# Fitting a nanobody to a DUF3081 protein

A tyrosine in a loop of the DUF3081 domain-containing protein from Alteromonadales marks this binding site. The starting nanobody gathers CDR1, CDR3 and part of its framework around that ring, while also reaching a neighbouring helix and strands.

Target sequence: MKNNLDVKRSLLIFNQIISHGERNNGRSVFNGMSAWYDFDGYTCYLAFNEVTLTLLFHGKYLIDSPSAESLAAFEKKLSQFN

Starting nanobody: QVQLQESGGGLVQAGGSLRLSCTTSGFTSSILLMSWFRQAPGEEREFVGRIFLAISDPRYADSVKGRFTISRDNAKNTFYLQMNSLKTEDTAVYYCAALSILDFSLYWGQGTQVTVSS

Computed backbone of the complex, before any changes:
Amino acid sequence: MKNNLDVKRSLLIFNQIISHGERNNGRSVFNGMSAWYDFDGYTCYLAFNEVTLTLLFHGKYLIDSPSAESLAAFEKKLSQFN
Amino acid sequence: QVQLQESGGGLVQAGGSLRLSCTTSGFTSSILLMSWFRQAPGEEREFVGRIFLAISDPRYADSVKGRFTISRDNAKNTFYLQMNSLKTEDTAVYYCAALSILDFSLYWGQGTQVTVSS
């Protein structure tokens, strides 16, 4: 699985969403993206449409996307996030 | 890099209270969350609790819930672990840890000994 995104940028976006987002049912929403985390906070999630990015220790990650088109839209959303 | 130093450990009688401090320095703006862990002799390091810097959403291990509280000093880069109703099984070295947003890695303090006597 190839990812053109900077993991550091994804973590910064995650932090912006939980800091500024509207929290509902344990998920924060800001600027069209959702973010949430597990009990201890060491697994962090970002989602846009049908795509979920899971952020793990040591810069590891997983991306769950139903299509290349959804993944491209997700990557575009991250690159344009502000 | 984030640098952490714990203080406030010591000997306390069961039923007593103690407050630990964790002073942070270095790249402190890179901290996503702060955690407390503890380790008794011969055991694995155990999660105690954590707090995010960006949002007030503290969580605690079941073994300390209702007795321990994490707080922070808004003026300085210091986090606290208030430990009430201490039990002998709380005897351990207590560590604070910072999860860095830069590399998603934990940075650890050196630990402070808490000994609870019966």

The tyrosine is target Y42. Numbering runs sequentially along each chain, not by an antibody scheme. All structures and outcomes here come from prediction, and none has been measured. Every mutation is in the nanobody, and each mutant is built from and compared with the baseline, the best design so far.

## 1. M34I and F52I

What happens with isoleucine in both CDR1 and CDR2?

Result: The mutant ranks far lower. M34 has no steady target contact, whereas F52 rests against target Y37. The mutant cannot be placed reliably, so blaming the lost aromatic pairing is an inference.

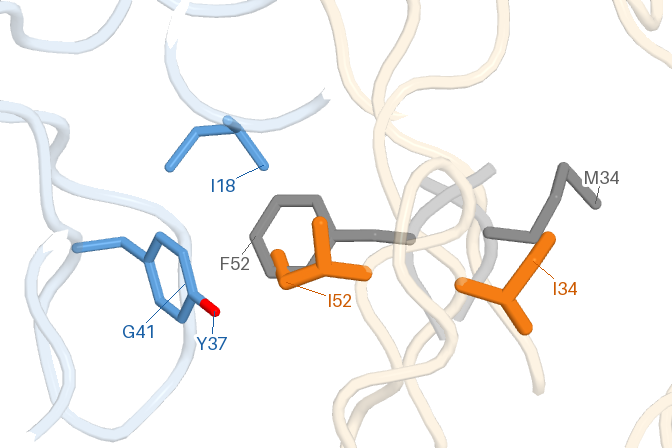
F52I and M34I, with old side chains gray, new ones orange, and target I18, Y37 and G41 blue. In every panel, a dashed line is a polar contact in that particular model; the discussion ignores those that don't recur across predictions.

## 2. D57F and L102Q

How does an aromatic CDR2 replacement fare alongside a polar one in CDR3?

Result: The pair is expected to reduce affinity. D57 forms a salt bridge with target R23 and hydrogen-bonds to target Y37, while L102 lies against target K8. No dependable pose emerges, but phenylalanine can supply neither polar bond.

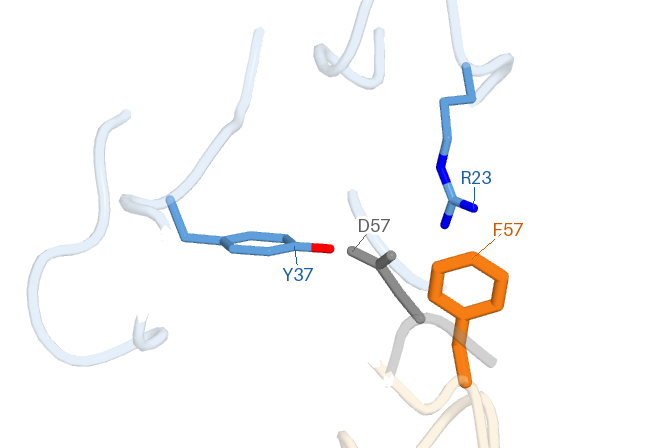
D57F beside target R23 and Y37.

## 3. L33F and L106I

What if these leucines change shape but stay hydrophobic?

Result: This mutant ranks lower. Both leucines touch target Y42, with L33 also meeting target G41 and L106 target F57. The new arrangement is uncertain; altered bulk or branching may disturb the fit around the tyrosine.

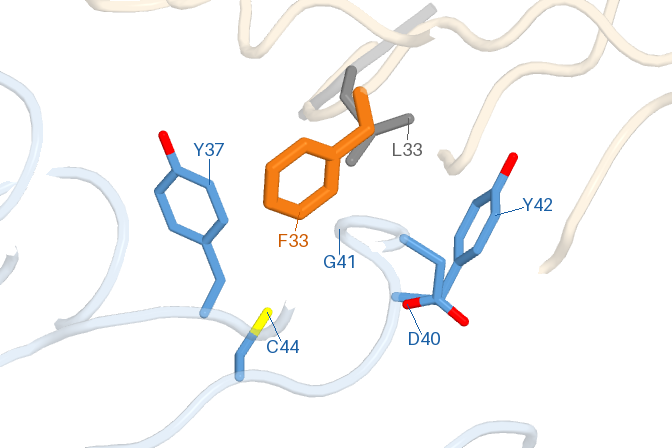
L33F near target G41 and Y42.

## 4. A54Y and D57W

What do large aromatic rings do in CDR2?

Result: Predicted affinity falls sharply. Little A54 sits against target S19, where tyrosine may be too big, and tryptophan cannot keep D57's salt bridge to target R23. Without a trustworthy pose, either could be responsible.

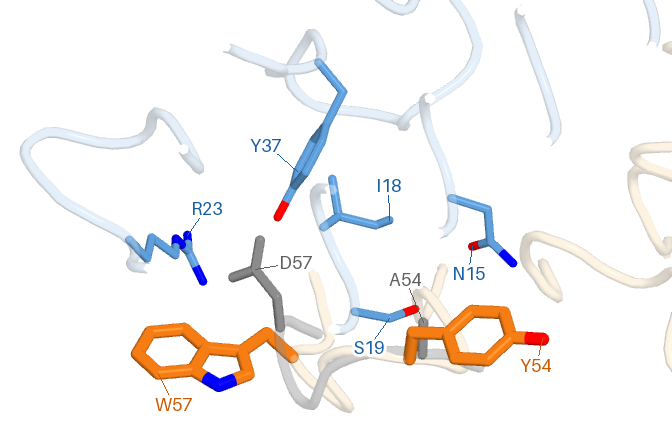
D57W and A54Y laid onto the baseline pose, near target S19, R23 and Y37.

## 5. F52V and F104L

How do aliphatic side chains compare with these phenylalanines?

Result: They rank far lower. F52 contacts target Y37, and F104 nestles among target L11, Y42, C44, L55, L56 and F57. Smaller residues probably leave gaps, although the mutant's placement is unresolved.

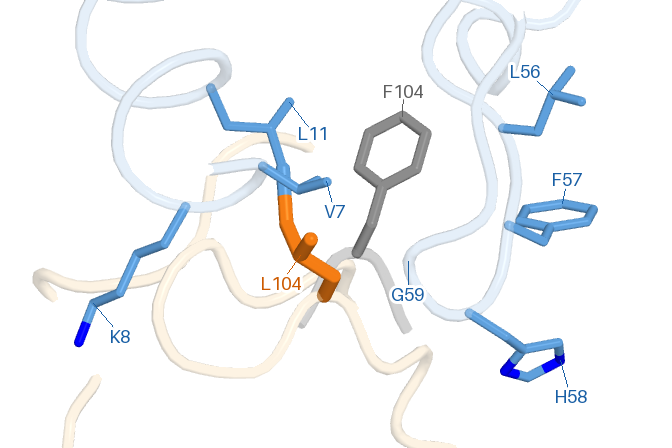
F104L among target L11, L56 and F57.

## 6. L33F and S105E

What follows when the CDR1 phenylalanine accompanies an acid in CDR3?

Result: A large drop in affinity is expected. L33 lies on target G41 and Y42, while S105 only grazes target H58. No clear pose results. L33F recurs from mutant 3, suggesting crowding, but the glutamate may contribute.

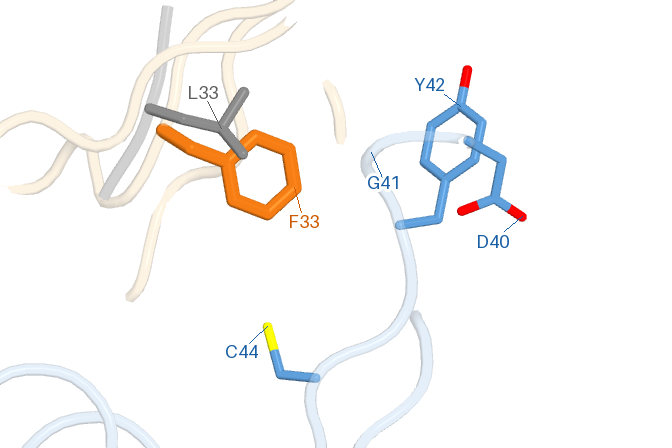
L33F beside target D40, G41 and Y42.

## 7. F52M and L102I

What comes of a flexible chain in CDR2 and shifted branching in CDR3?

Result: The design ranks lower. The original residues meet target Y37 and K8, respectively; their replacements cannot be located with confidence. Methionine may match the tyrosine less well than a flat ring does.

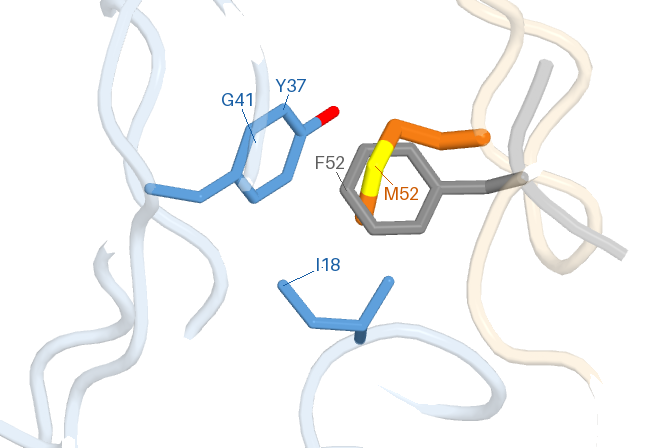
F52M near target I18, Y37 and G41.

## 8. A54S and I101L

How do an added hydroxyl and an isomer swap compare with the baseline?

Result: The mutant ranks higher and becomes the baseline. Where alanine simply touched target S19, S54 hydrogen-bonds to target N15 and S19. L101 keeps isoleucine's contacts with target L11 and N15 but loses L12. The new bonds to the helix plausibly explain the gain, though neither mutation is tested alone.

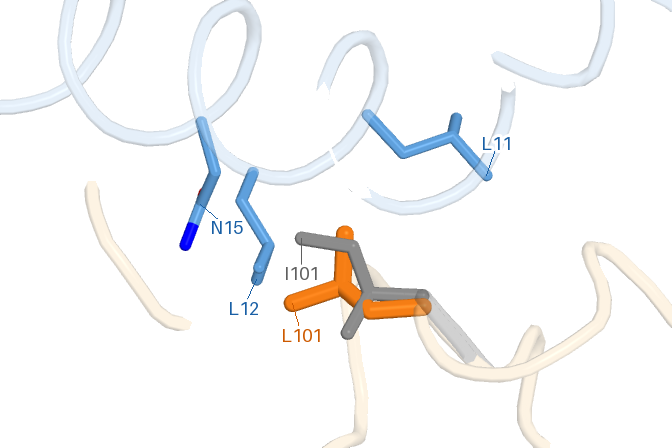
I101L against target L11, L12 and N15.

## 9. R50N and L102I

What if a CDR2 arginine becomes a short amide as CDR3 gains an isoleucine?

Result: This is expected to reduce affinity greatly. R50 hydrogen-bonds to the backbone of target F39 and lies against acidic D40, whereas L102 only brushes target K8. The pose becomes uncertain, perhaps because asparagine lacks arginine's reach and charge.

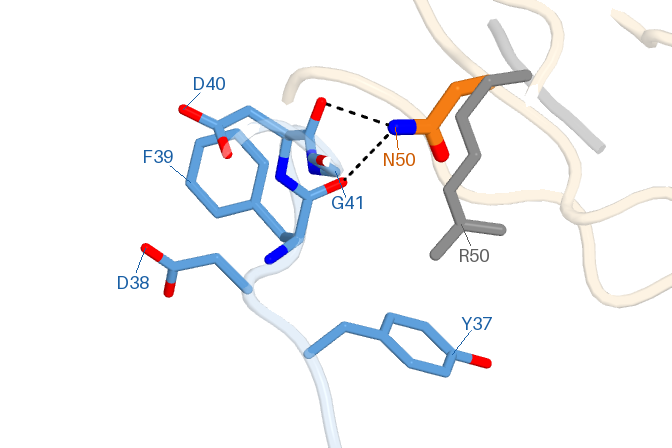
R50N by target F39 and D40.

## 10. I55Q and R59M

What does redistributing polarity within CDR2 do?

Result: The mutant ranks far lower. I55 covers target I18 and Y37; R59 touches target F39 but sits near positively charged target R23. No reliable complex is predicted. Lost packing may outweigh any relief from charge repulsion.

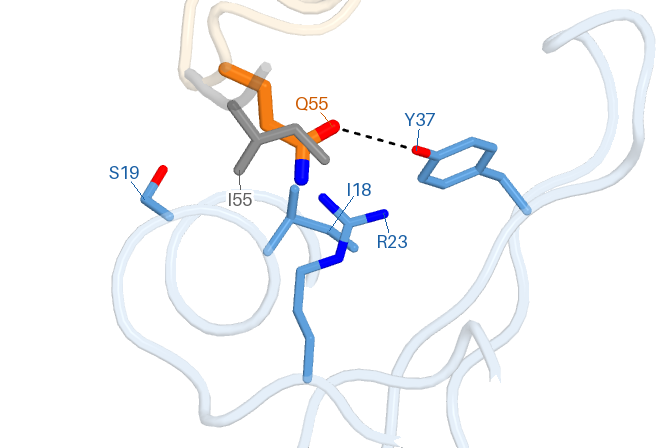
I55Q near target I18 and Y37.

## 11. F104V and L106Y

What if CDR3 gives up one ring and gains another?

Result: Predicted affinity declines. V104 touches target V7, K8 and L11, abandoning phenylalanine's strand contacts and backbone bond to target H58. Y106 keeps target Y42 and adds F57, but binder L99 loses both. Fresh contacts from binder L101 to target L12 and binder L102 to target K8 apparently do not compensate.

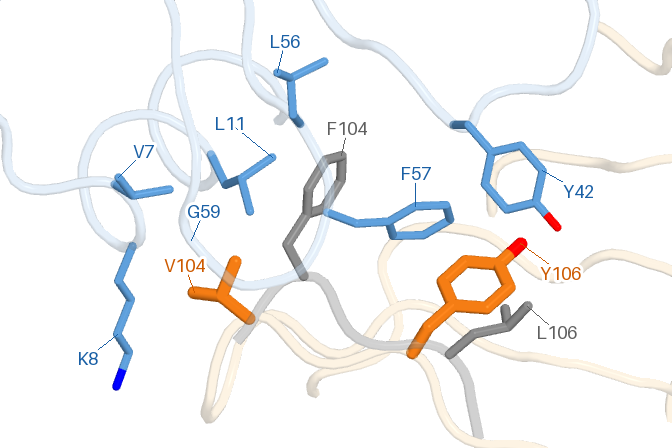
F104V and L106Y with target L11, Y42 and F57.

## 12. R50S and F52Y

How do hydroxyl-bearing residues fare at these CDR2 positions?

Result: They rank lower. S50 bonds to the target backbone at D40 instead of F39. Y52 keeps target Y37, trades I18 for F14 and bonds to the G41 backbone. Losses elsewhere, including bonds from binder S54 to target S19 and binder F104 to target H58, may outweigh these additions.

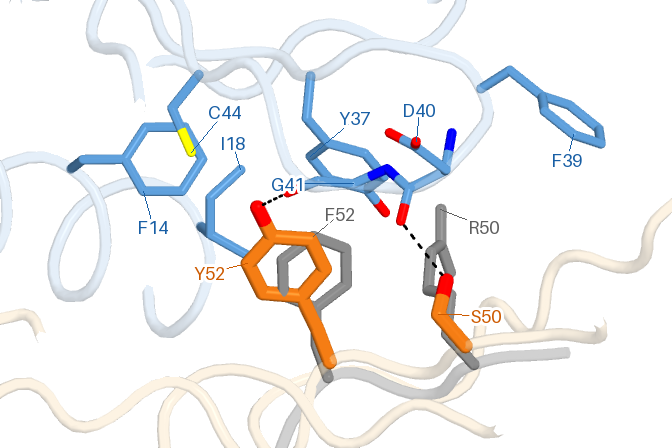
F52Y and R50S with target F14, Y37, D40 and G41.

## 13. T28I and I55V

What happens when CDR1 gains an isoleucine and CDR2 has one trimmed?

Result: The pair is expected to enhance affinity and is carried forward. Position 28 makes no steady target contact before or after. V55 retains target I18 but leaves Y37, and binder S54 loses its bond to target S19. These contacts do not explain the improvement.

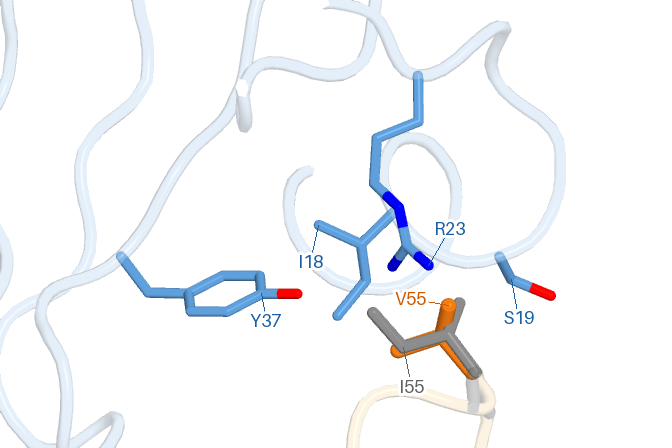
I55V beside target I18 and Y37.

## 14. S54L and L99V

What does enlarging a CDR2 residue while shortening one in CDR3 do?

Result: The design ranks far lower. Leucine cannot reproduce S54's hydrogen bond to target N15, and valine may fall short of target Y42 and F57, which L99 reaches. The modelled placement is too doubtful to confirm this.

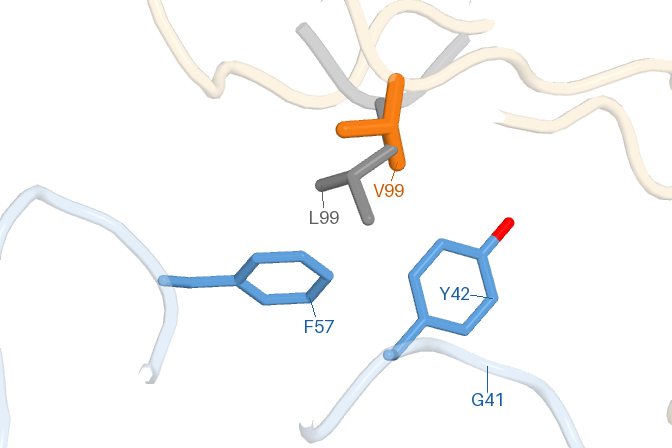
L99V near target Y42 and F57.

## 15. R50K and S54H

What if CDR2 keeps its charge and polarity but changes shape?

Result: Affinity is predicted to drop steeply. R50 bonds to the target F39 backbone and S54 to target N15; the mutant has no settled pose. Lysine may lack the necessary bonding geometry, or histidine may be too large.

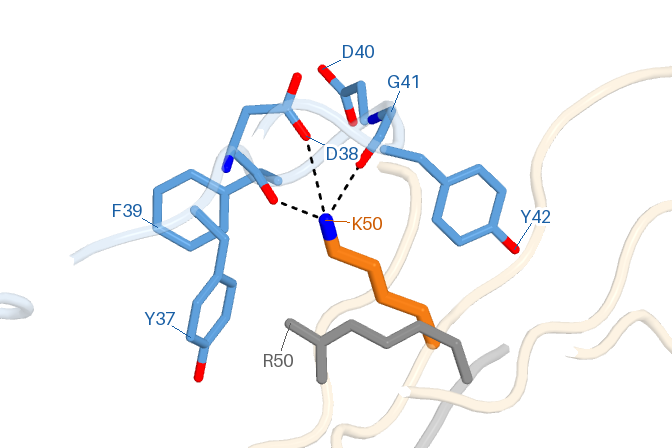
R50K beside target F39 and D40.

## 16. S54L and L102Q

What follows from adding a leucine in CDR2 and removing one from CDR3?

Result: This mutant ranks far lower. L54 loses serine's hydrogen bond and merely skims target N15 and S19. Q102, like leucine, hardly meets target K8. Binder R50 gains a bond to the target D40 backbone, but the loss at 54 probably matters more.

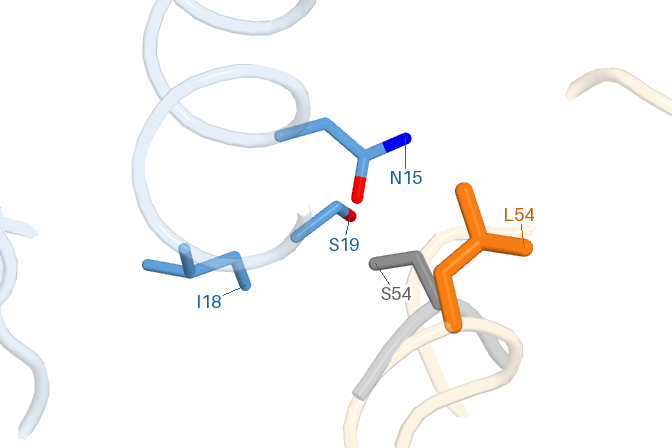
S54L facing target N15, I18 and S19.

## 17. M34I and L101M

What if CDR1 loses a methionine and CDR3 gains one?

Result: The mutant ranks higher and becomes the baseline. M101 keeps target L11 and N15 and adds L12, while binder L106 regains target F57. Methionine's flexible reach may suit the helix. Position 34 still lacks steady target contact, and its tolerance of isoleucine here points toward F52I as the problem in mutant 1.

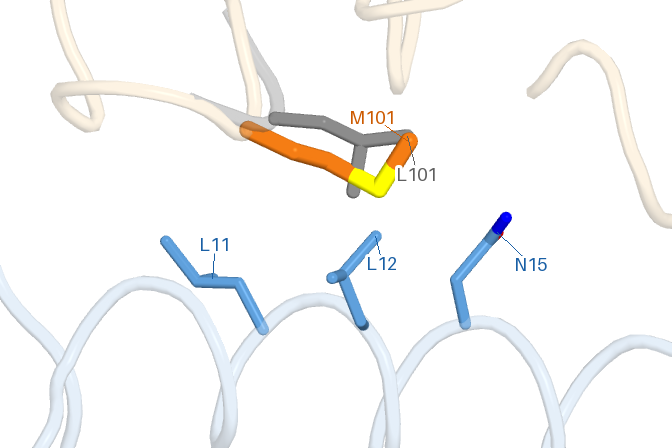
L101M against target L11, L12 and N15.

## 18. L33A and M101L

How does a shortened CDR1 side chain fare with leucine restored in CDR3?

Result: It is expected to reduce affinity substantially. L33 covers target G41 and Y42, and M101 spans target L11, L12 and N15; the new contacts are indeterminate. Earlier baselines accommodated L101, making L33A the likelier cause.

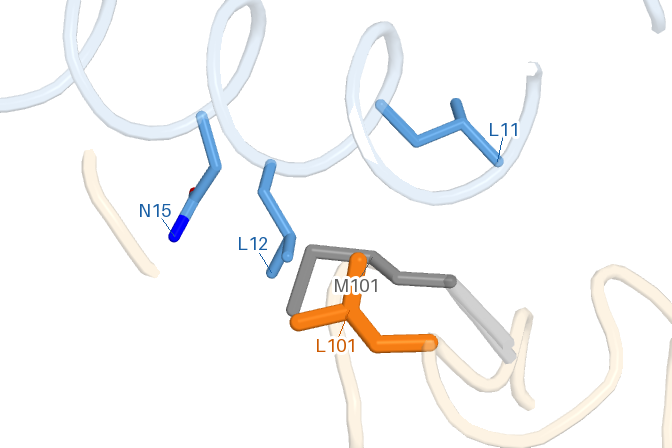
M101L beside target L11, L12 and N15.

## The overall best design

Mutant 17 ranks far higher than the start and has a confidently predicted interface. It carries T28I, M34I, A54S, I55V and I101M.

Final sequence: QVQLQESGGGLVQAGGSLRLSCTTSGFISSILLISWFRQAPGEEREFVGRIFLSVSDPRYADSVKGRFTISRDNAKNTFYLQMNSLKTEDTAVYYCAALSMLDFSLYWGQGTQVTVSS

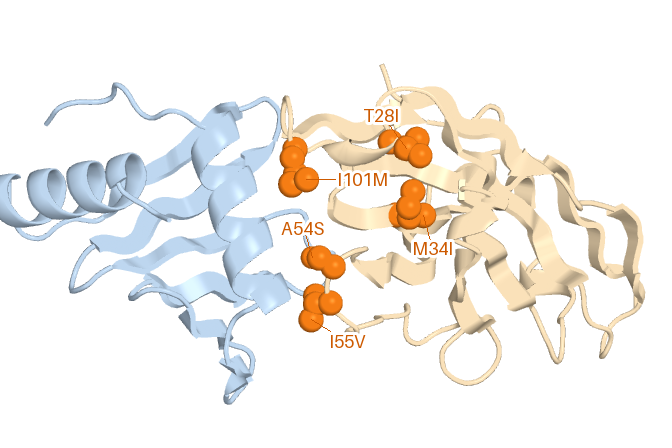
The final complex, with target pale blue, nanobody pale orange and side chains that differ from the start as orange spheres.

## What does this target want from a binder?

Because the mutations come in pairs, individual preferences are inferences. The predictions favor a hydrophobic collar around target Y42, formed by binder L33, F37, L99 and L106, with a hydrogen bond from binder S35. They also favor phenylalanine at 104, bridging the target's helix and strands, and at 52, against target Y37.

Along the target helix, the preferred binder residues are a small hydrogen-bonding serine at 54, a compact valine at 55 and a flexible methionine at 101. Binder R50 suits the backbone of the target's acidic loop, and binder D57 complements target R23.

The predictions argue against bulk at 54, resizing 33, shortening 99, removing the ring at 52 or 104, putting an aromatic residue at 57, and replacing R50, even with lysine.